Scientist: A lone cysteine sits among leucines at the site we're considering on a DUF982 domain-containing protein from Rhizobium. The target sequence is: MKRNGLAFRPVGLAMHRIGKYRVVNSVGLAADTLLQHWPTDDGEDFSEAVMACLDGLYDRIPPEDVRAAFIKAAHEANIIVIELVRPAHPRN

The starting design, a 64-residue minibinder, is: MSKKHIKIIYEMMDKLKAQAAKGGPEAQKIADKAVKEAKKAIKNPKISAGSILRFLFRVNLLID

Structure prediction before any mutation:
């Protein structure tokens, strides 16, 4: 039995400029964030992300596809998205 | 409300009906009522697309 079947790689959201992050790492948390904590409710990417969360909860699309839609909605809402796993480029 | 938002709302209504078919007659009755309410809400200029989507999302979870 899967114990984390709806998990995806973490997404950091800079909901406030001064060091506050919301970490979203599952379809359930993405849905809660969109439904309860989102600054807008009239964006097309927001609406697609809500649909994607439902599809993810019912195993119609993989959790990583929900993550992609969620990030797109965050960009639409002018929320800074922070990669929390690994930088895209090496730092020295 | 944009044409894209209305399309997405109708897609969620369709998914709700499909989920309700798996849940039996009580779930189907709940879904039918929710779809009727969502259609009325689309016509109300005081109700945002996000409000309708949030409502339909919660009904989907309820009948699951």

How do they fit together?

Colleague: The binder's first and third helices lie against a hydrophobic patch around that cysteine, target C53, and reach an acidic stretch from target D41 to E48. Every structure and binding outcome here is computed, and none is measured at the bench.

Scientist: The first step is Q19W, in the binder's first helix, where the glutamine rests against target Y58. Tell me if it compromises binding.

Colleague: Yes, predicted binding is compromised, so Q19 stays. The tryptophan still touches target Y58, while binder N60 trades its backbone hydrogen bond to that tyrosine for a side-chain one. The large ring may be awkward to accommodate here.

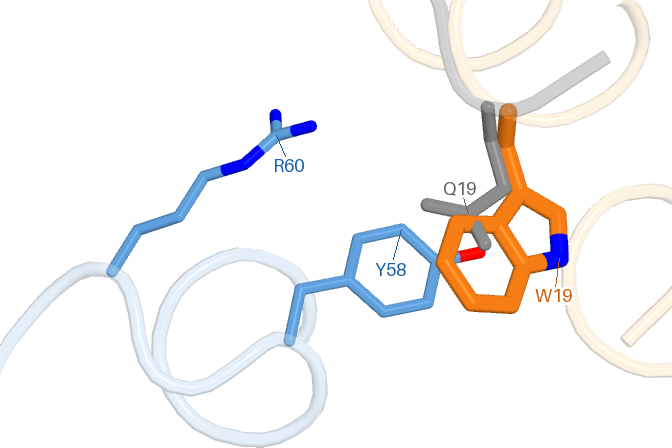
Binder mutation Q19W is shown near target Y58 and R60, with the old side chain gray, the new one orange and target residues blue. The close-ups each come from a single predicted structure, whose polar contacts are dashed; the text goes by what most predictions agree on, which may be fewer bonds.

Scientist: In the third helix, binder R54 forms a salt bridge with target D41, hydrogen-bonds to the backbone of target L34 and L35, and leans on L35 and F46. Which direction does binding move with R54Y?

Colleague: Downward, in the prediction, so the mutation is dropped. Tyrosine keeps only the contact with target L35. Its rigid, bulky ring probably suits this space poorly, whereas arginine can bend to fit.

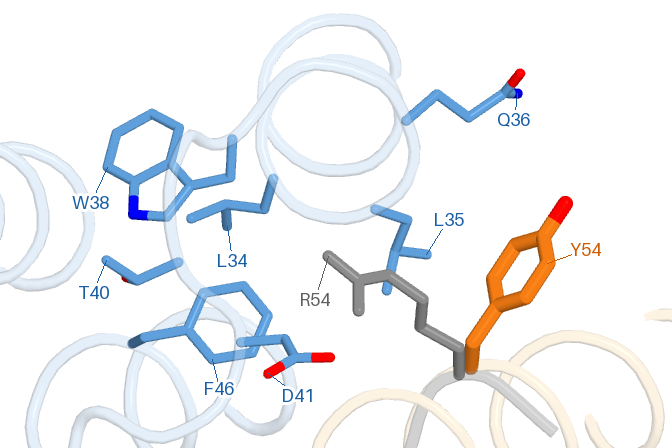
Binder mutation R54Y is shown with target L34, L35, D41 and F46.

Scientist: On the same helix, binder F57 nestles among target A31, L35, V50, C53, L54 and L57. Is F57W an upgrade over the best design so far?

Colleague: No, it's a predicted downgrade, and F57 stays. Tryptophan touches the same residues, so the contacts alone don't explain it. Perhaps the larger ring fits this hydrophobic pocket less comfortably.

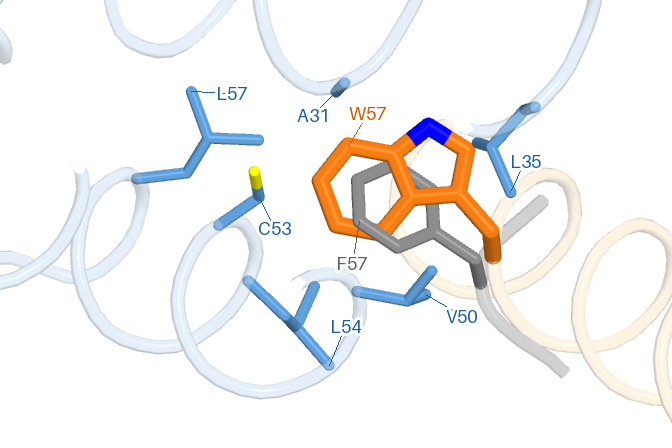
Binder mutation F57W is shown among target A31, L35, V50, C53, L54 and L57.

Scientist: Can F57S, which puts a small polar side chain at that pocket, be regarded as beneficial for engaging the target?

Colleague: No, it is predicted to be severely detrimental and isn't kept. The binder's placement becomes too uncertain to describe contacts. Serine likely leaves bare the nonpolar surface that phenylalanine buries.

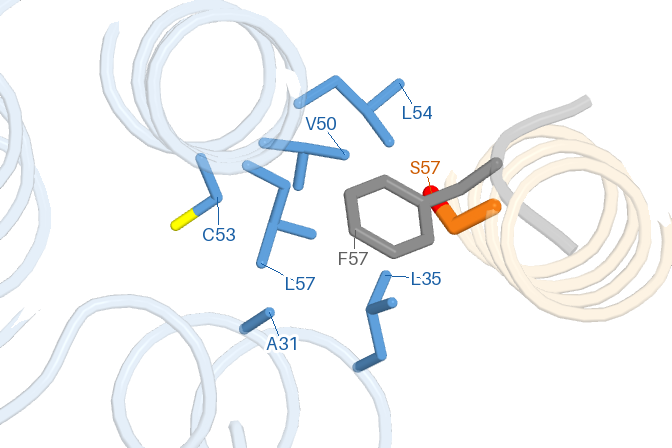
Binder mutation F57S is shown at the target pocket that includes L35, V50, C53 and L54.

Scientist: Back at binder R54, with its salt bridge, backbone hydrogen bonds and packing, tell me if R54V compromises binding.

Colleague: No, predicted binding is essentially intact, though without a gain R54 stays. Valine touches only target L35, and binder M12 loses contact with target V50. Since valine gives up the same polar contacts as tyrosine, the trouble with tyrosine is more plausibly its size or shape.

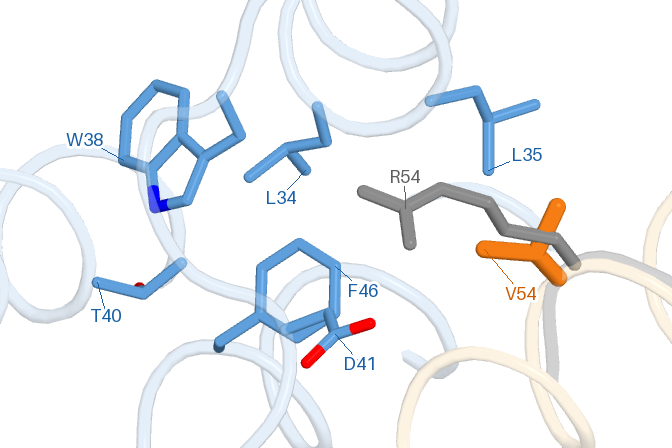
Binder mutation R54V is shown with target L34, L35, D41 and F46.

Scientist: Binder G50, early in the third helix, makes a backbone-to-backbone hydrogen bond with target D41. Which way does binding move with G50T?

Colleague: Modelled binding moves downward, so glycine remains. Threonine hydrogen-bonds to the backbone and side chain of target D41 and touches target F46. However, binder S48 loses its bond to target D41, and binder N60 its backbone bond to target Y58. Adding a side chain where the backbones meet may nudge the binder out of position.

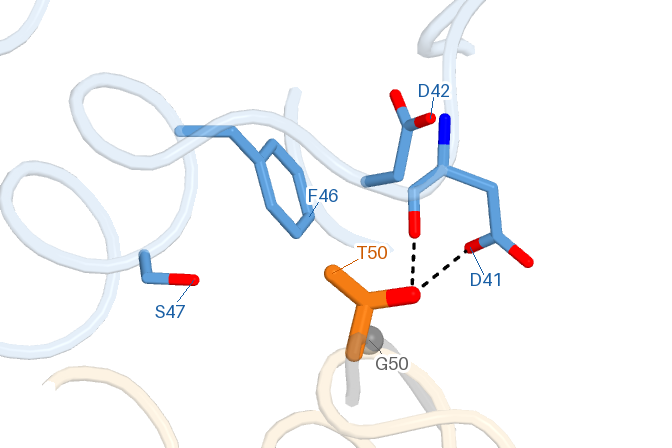
Binder mutation G50T is shown beside target D41, D42, F46 and S47.

Scientist: Binder I8, in the first helix, lies against target S47, E48 and M51. Is I8L an upgrade?

Colleague: No, it's a sideways move in the prediction, and I8 stays. Leucine still meets target S47 and E48 but loses M51. A similarly sized hydrophobic side chain seems to serve about as well.

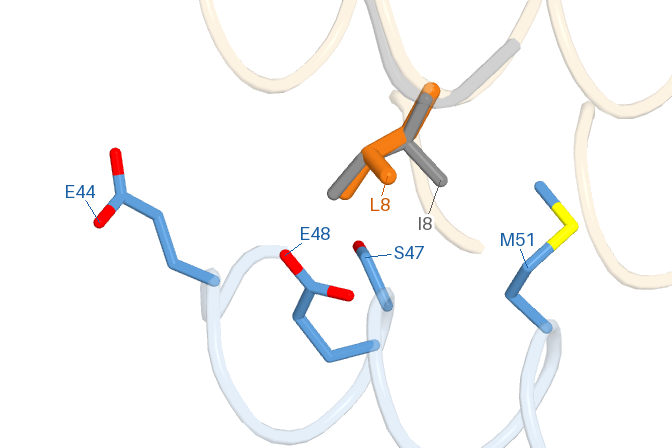
Binder mutation I8L is shown with target E44, S47, E48 and M51.

Scientist: Late in the third helix, binder N60 touches target L54, and its backbone hydrogen-bonds to target Y58. Can N60H be regarded as beneficial?

Colleague: Yes, it is predicted to be beneficial, and it joins the best design so far. Histidine keeps the contact with target L54 and loses the hydrogen bond, so no added contact explains the gain. Its ring might cover the leucine better than a small amide does.

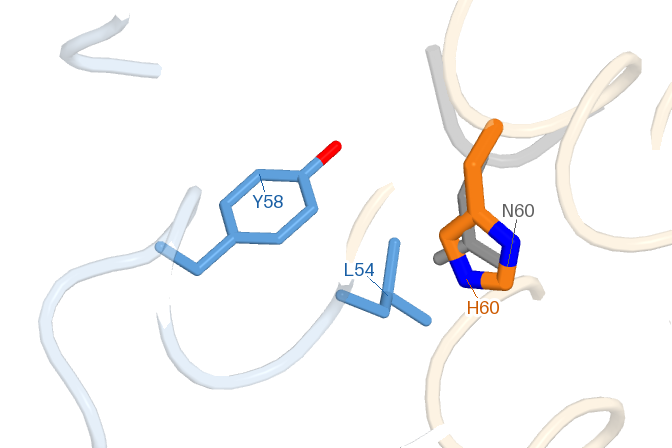
Binder mutation N60H is shown next to target L54 and Y58.

Scientist: With H60 in place, the next step is Q19L, again replacing the binder glutamine beside target Y58. Tell me if that compromises binding.

Colleague: No, computed binding holds about level, and Q19 is retained. Leucine also rests on target Y58, while binder D64 leaves target M1 to touch and hydrogen-bond to that tyrosine. The position apparently accepts a medium-sized side chain, polar or not, more readily than tryptophan.

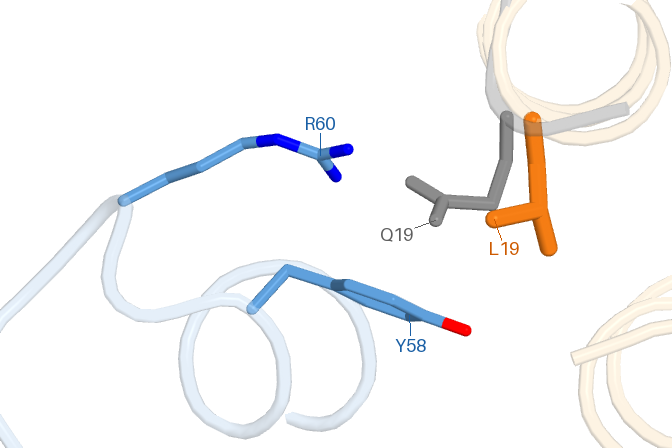
Binder mutation Q19L is shown near target Y58 and R60.

Scientist: Binder S51, in the third helix, only grazes target D41. Which direction does binding move with S51R?

Colleague: Upward, by prediction, so R51 is carried forward with H60. Arginine also makes only glancing contact with target D41, which leaves the improvement unexplained. A polar side chain longer than serine may suit the edge of this acidic loop.

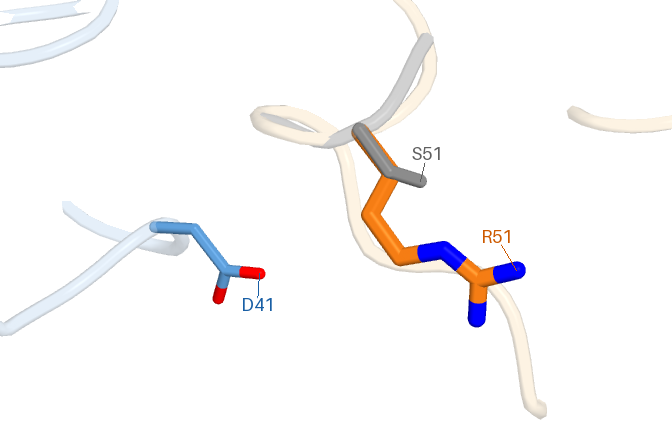
Binder mutation S51R is shown beside target D41.

Scientist: F57V keeps the binder hydrophobic where phenylalanine fills the pocket around target C53. Is it an upgrade over the best design so far?

Colleague: No, it's a large predicted downgrade, and F57 stays. Valine reaches only target L35. Elsewhere, binder H5 swaps its hydrogen bond with target S47 for bonds to the backbone of target G43 and E44, and binder H60 meets target Y58. Being hydrophobic seems insufficient without the reach to fill the pocket.

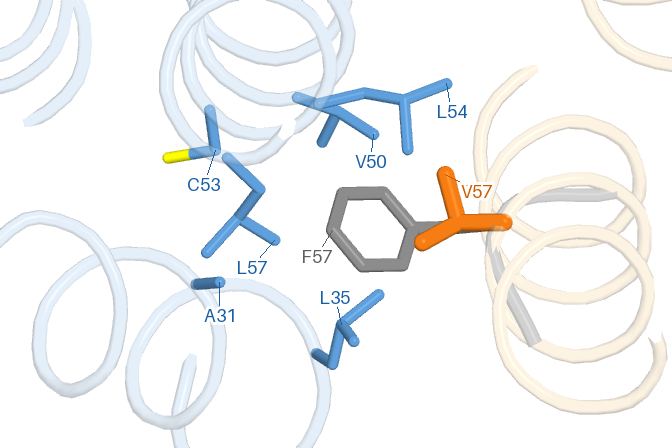
Binder mutation F57V is shown among target A31, L35, V50, C53, L54 and L57.

Scientist: Binder K4, early in the first helix, lies along target E44 and E48 and forms a salt bridge with the latter. Can K4R be considered beneficial?

Colleague: No, it is inconsequential for predicted binding, so K4 remains. Arginine keeps those contacts and adds salt bridges to target E44 and D45. Such pairs may bring little at a surface where water competes for the charges.

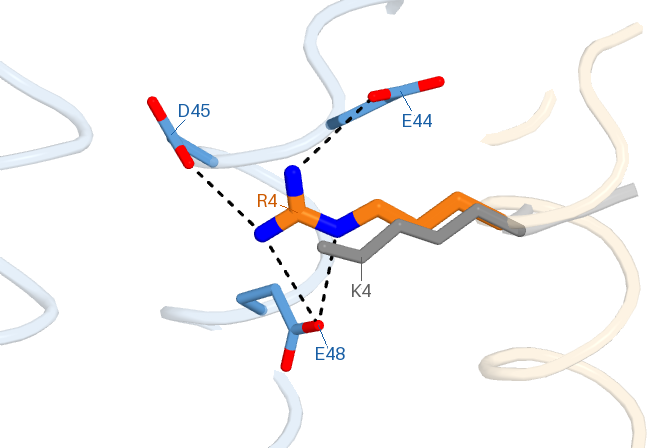
Binder mutation K4R is shown facing target E44, D45 and E48.

Scientist: I8H puts a polar ring where the binder's isoleucine meets target S47, E48 and M51. Tell me if it compromises binding.

Colleague: Yes, binding is expected to suffer, so I8 stays. Histidine hydrogen-bonds to target E48 and loses target M51. Binder K4 loses its packing and salt bridge with target E48, and binder H5 shifts its bond from target S47 to the G43 backbone. Leucine also loses target M51 without harm, so the likelier cause is the polar ring disturbing its neighbors.

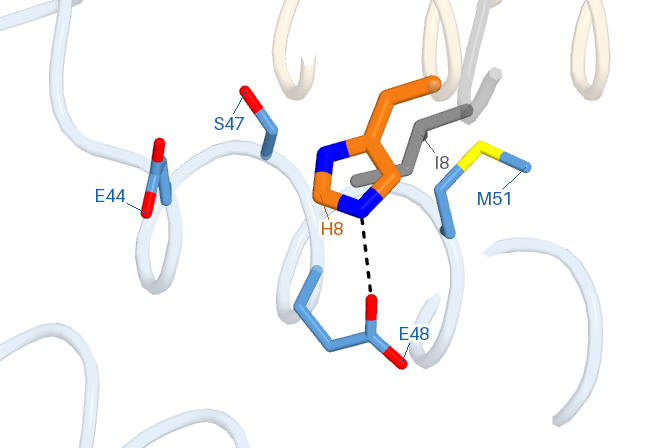
Binder mutation I8H is shown with target E44, S47, E48 and M51.

Scientist: Binder R51 just brushes target D41. Where does binding go with R51N?

Colleague: Nowhere much; the prediction stays flat, and R51 is kept. Asparagine hydrogen-bonds to target D41 while binder R54 loses its salt bridge there, so the changes may cancel. It also suggests that binder position 51 doesn't require a positive charge.

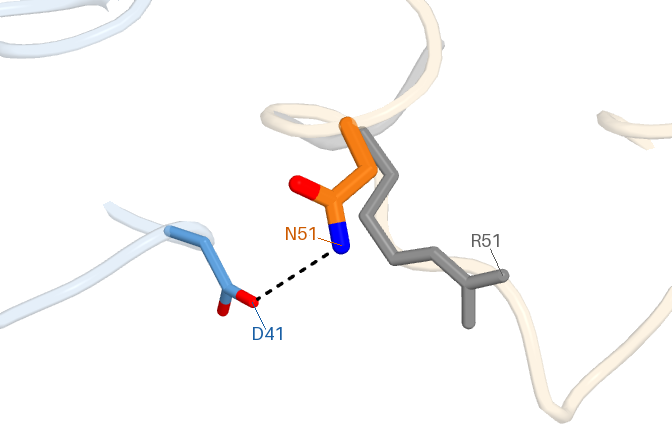
Binder mutation R51N is shown beside target D41.

Scientist: Binder R58, in the third helix, hydrogen-bonds to the backbone of target L35. Is R58I an upgrade?

Colleague: No, it's a modelled downgrade, so R58 stays. Isoleucine finds no lasting contact with the target. Binder R54 also loses its bond to the target T40 backbone and its contact with target F46, although binder H5 gains a bond to the target G43 backbone. Arginine's long reach and hydrogen-bond donors probably help secure this edge.

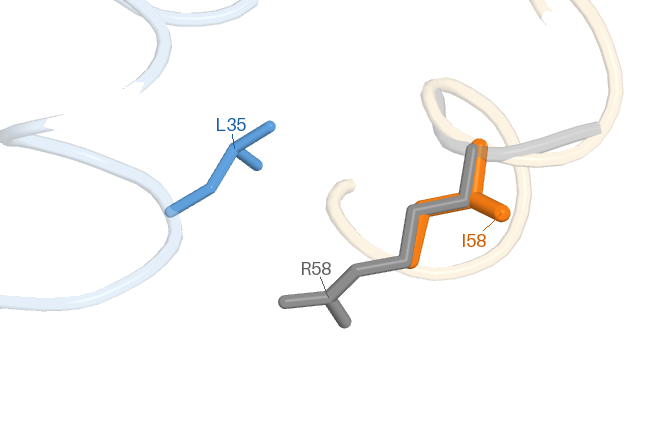
Binder mutation R58I is shown near target L35.

Scientist: In the first helix, binder K15 touches target M51 and forms a salt bridge with target D55, but sits near the positive charge of target R60. Can K15Q be regarded as beneficial?

Colleague: No, it makes little predicted difference, and K15 remains. Glutamine lies against target M51 and R60 and hydrogen-bonds to D55 and R60, while binder H60 gains a bond to target Y58. Relief from repulsion plausibly offsets the lost salt bridge.

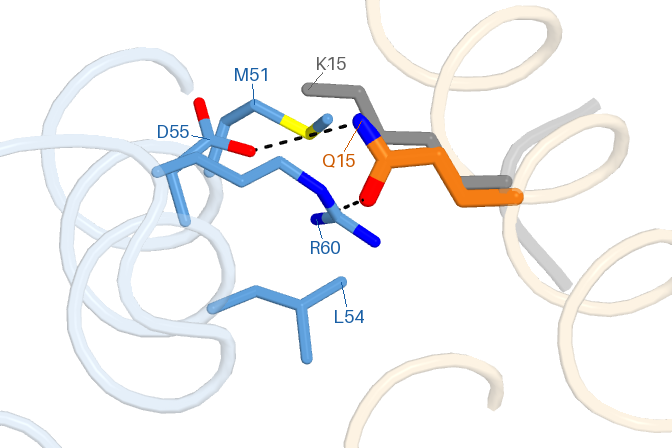
Binder mutation K15Q is shown with target M51, L54, D55 and R60.

Scientist: Binder H5, also in the first helix, currently rests on target G43 and E44 and hydrogen-bonds to target S47. Tell me if H5Q compromises binding.

Colleague: It doesn't; it strengthens predicted binding and is kept. Glutamine still touches target E44 and bonds to S47, and adds hydrogen bonds to the backbone of target D42 and G43. Binder S2 gains contact with target E44, while binder R54 loses its bond to the target L35 backbone. The flexible amide seems able to hold the target's loop and adjoining helix together in one grip.

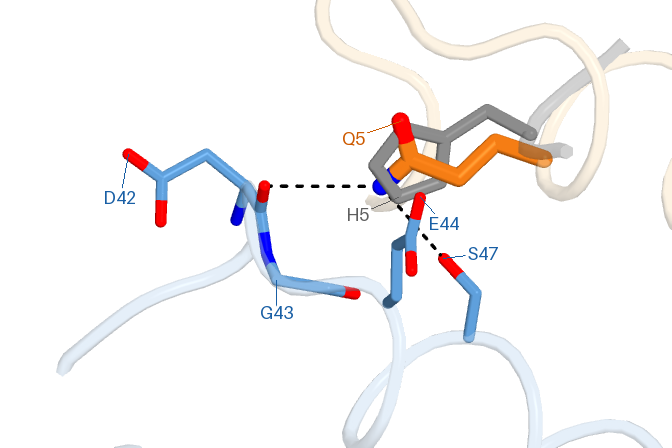
Binder mutation H5Q is shown beside target D42, G43, E44 and S47.

Scientist: Which design comes out best overall?

Colleague: The one carrying N60H, S51R and H5Q. Its predicted binding is far better than the starting design's, and its interface is modelled with confidence. Its sequence is: MSKKQIKIIYEMMDKLKAQAAKGGPEAQKIADKAVKEAKKAIKNPKISAGRILRFLFRVHLLID

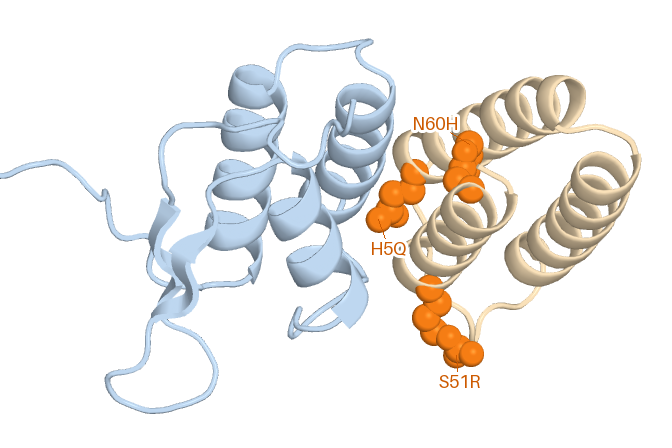
The whole final complex is shown with the target pale blue, the binder pale orange and the side chains that differ from the start as orange spheres.

Scientist: So what does this target want from a binder?

Colleague: Above all, the predictions favor phenylalanine at binder position 57, in the pocket around target C53. Tryptophan does worse there, and valine or serine far worse. Along the neighboring surface, they favor an aliphatic side chain at binder position 8, histidine over asparagine at 60, and moderate size at 19. Binder M12 and L53 add packing, though no mutation tests them.

Around the target's acidic loop, they favor glutamine at binder position 5, glycine at 50, and arginine or asparagine over serine at 51. Binder R58 supplies a long hydrogen-bond donor for the target backbone, while binder position 54 accepts arginine or valine. Extra salt bridges at binder position 4 bring no clear predicted gain, and 15 can be lysine or glutamine.

The predictions argue against tryptophan at binder position 19, tyrosine at 54, histidine at 8, isoleucine at 58, and crowding the backbone contact at 50 with threonine, even where the mutation makes new hydrogen bonds of its own.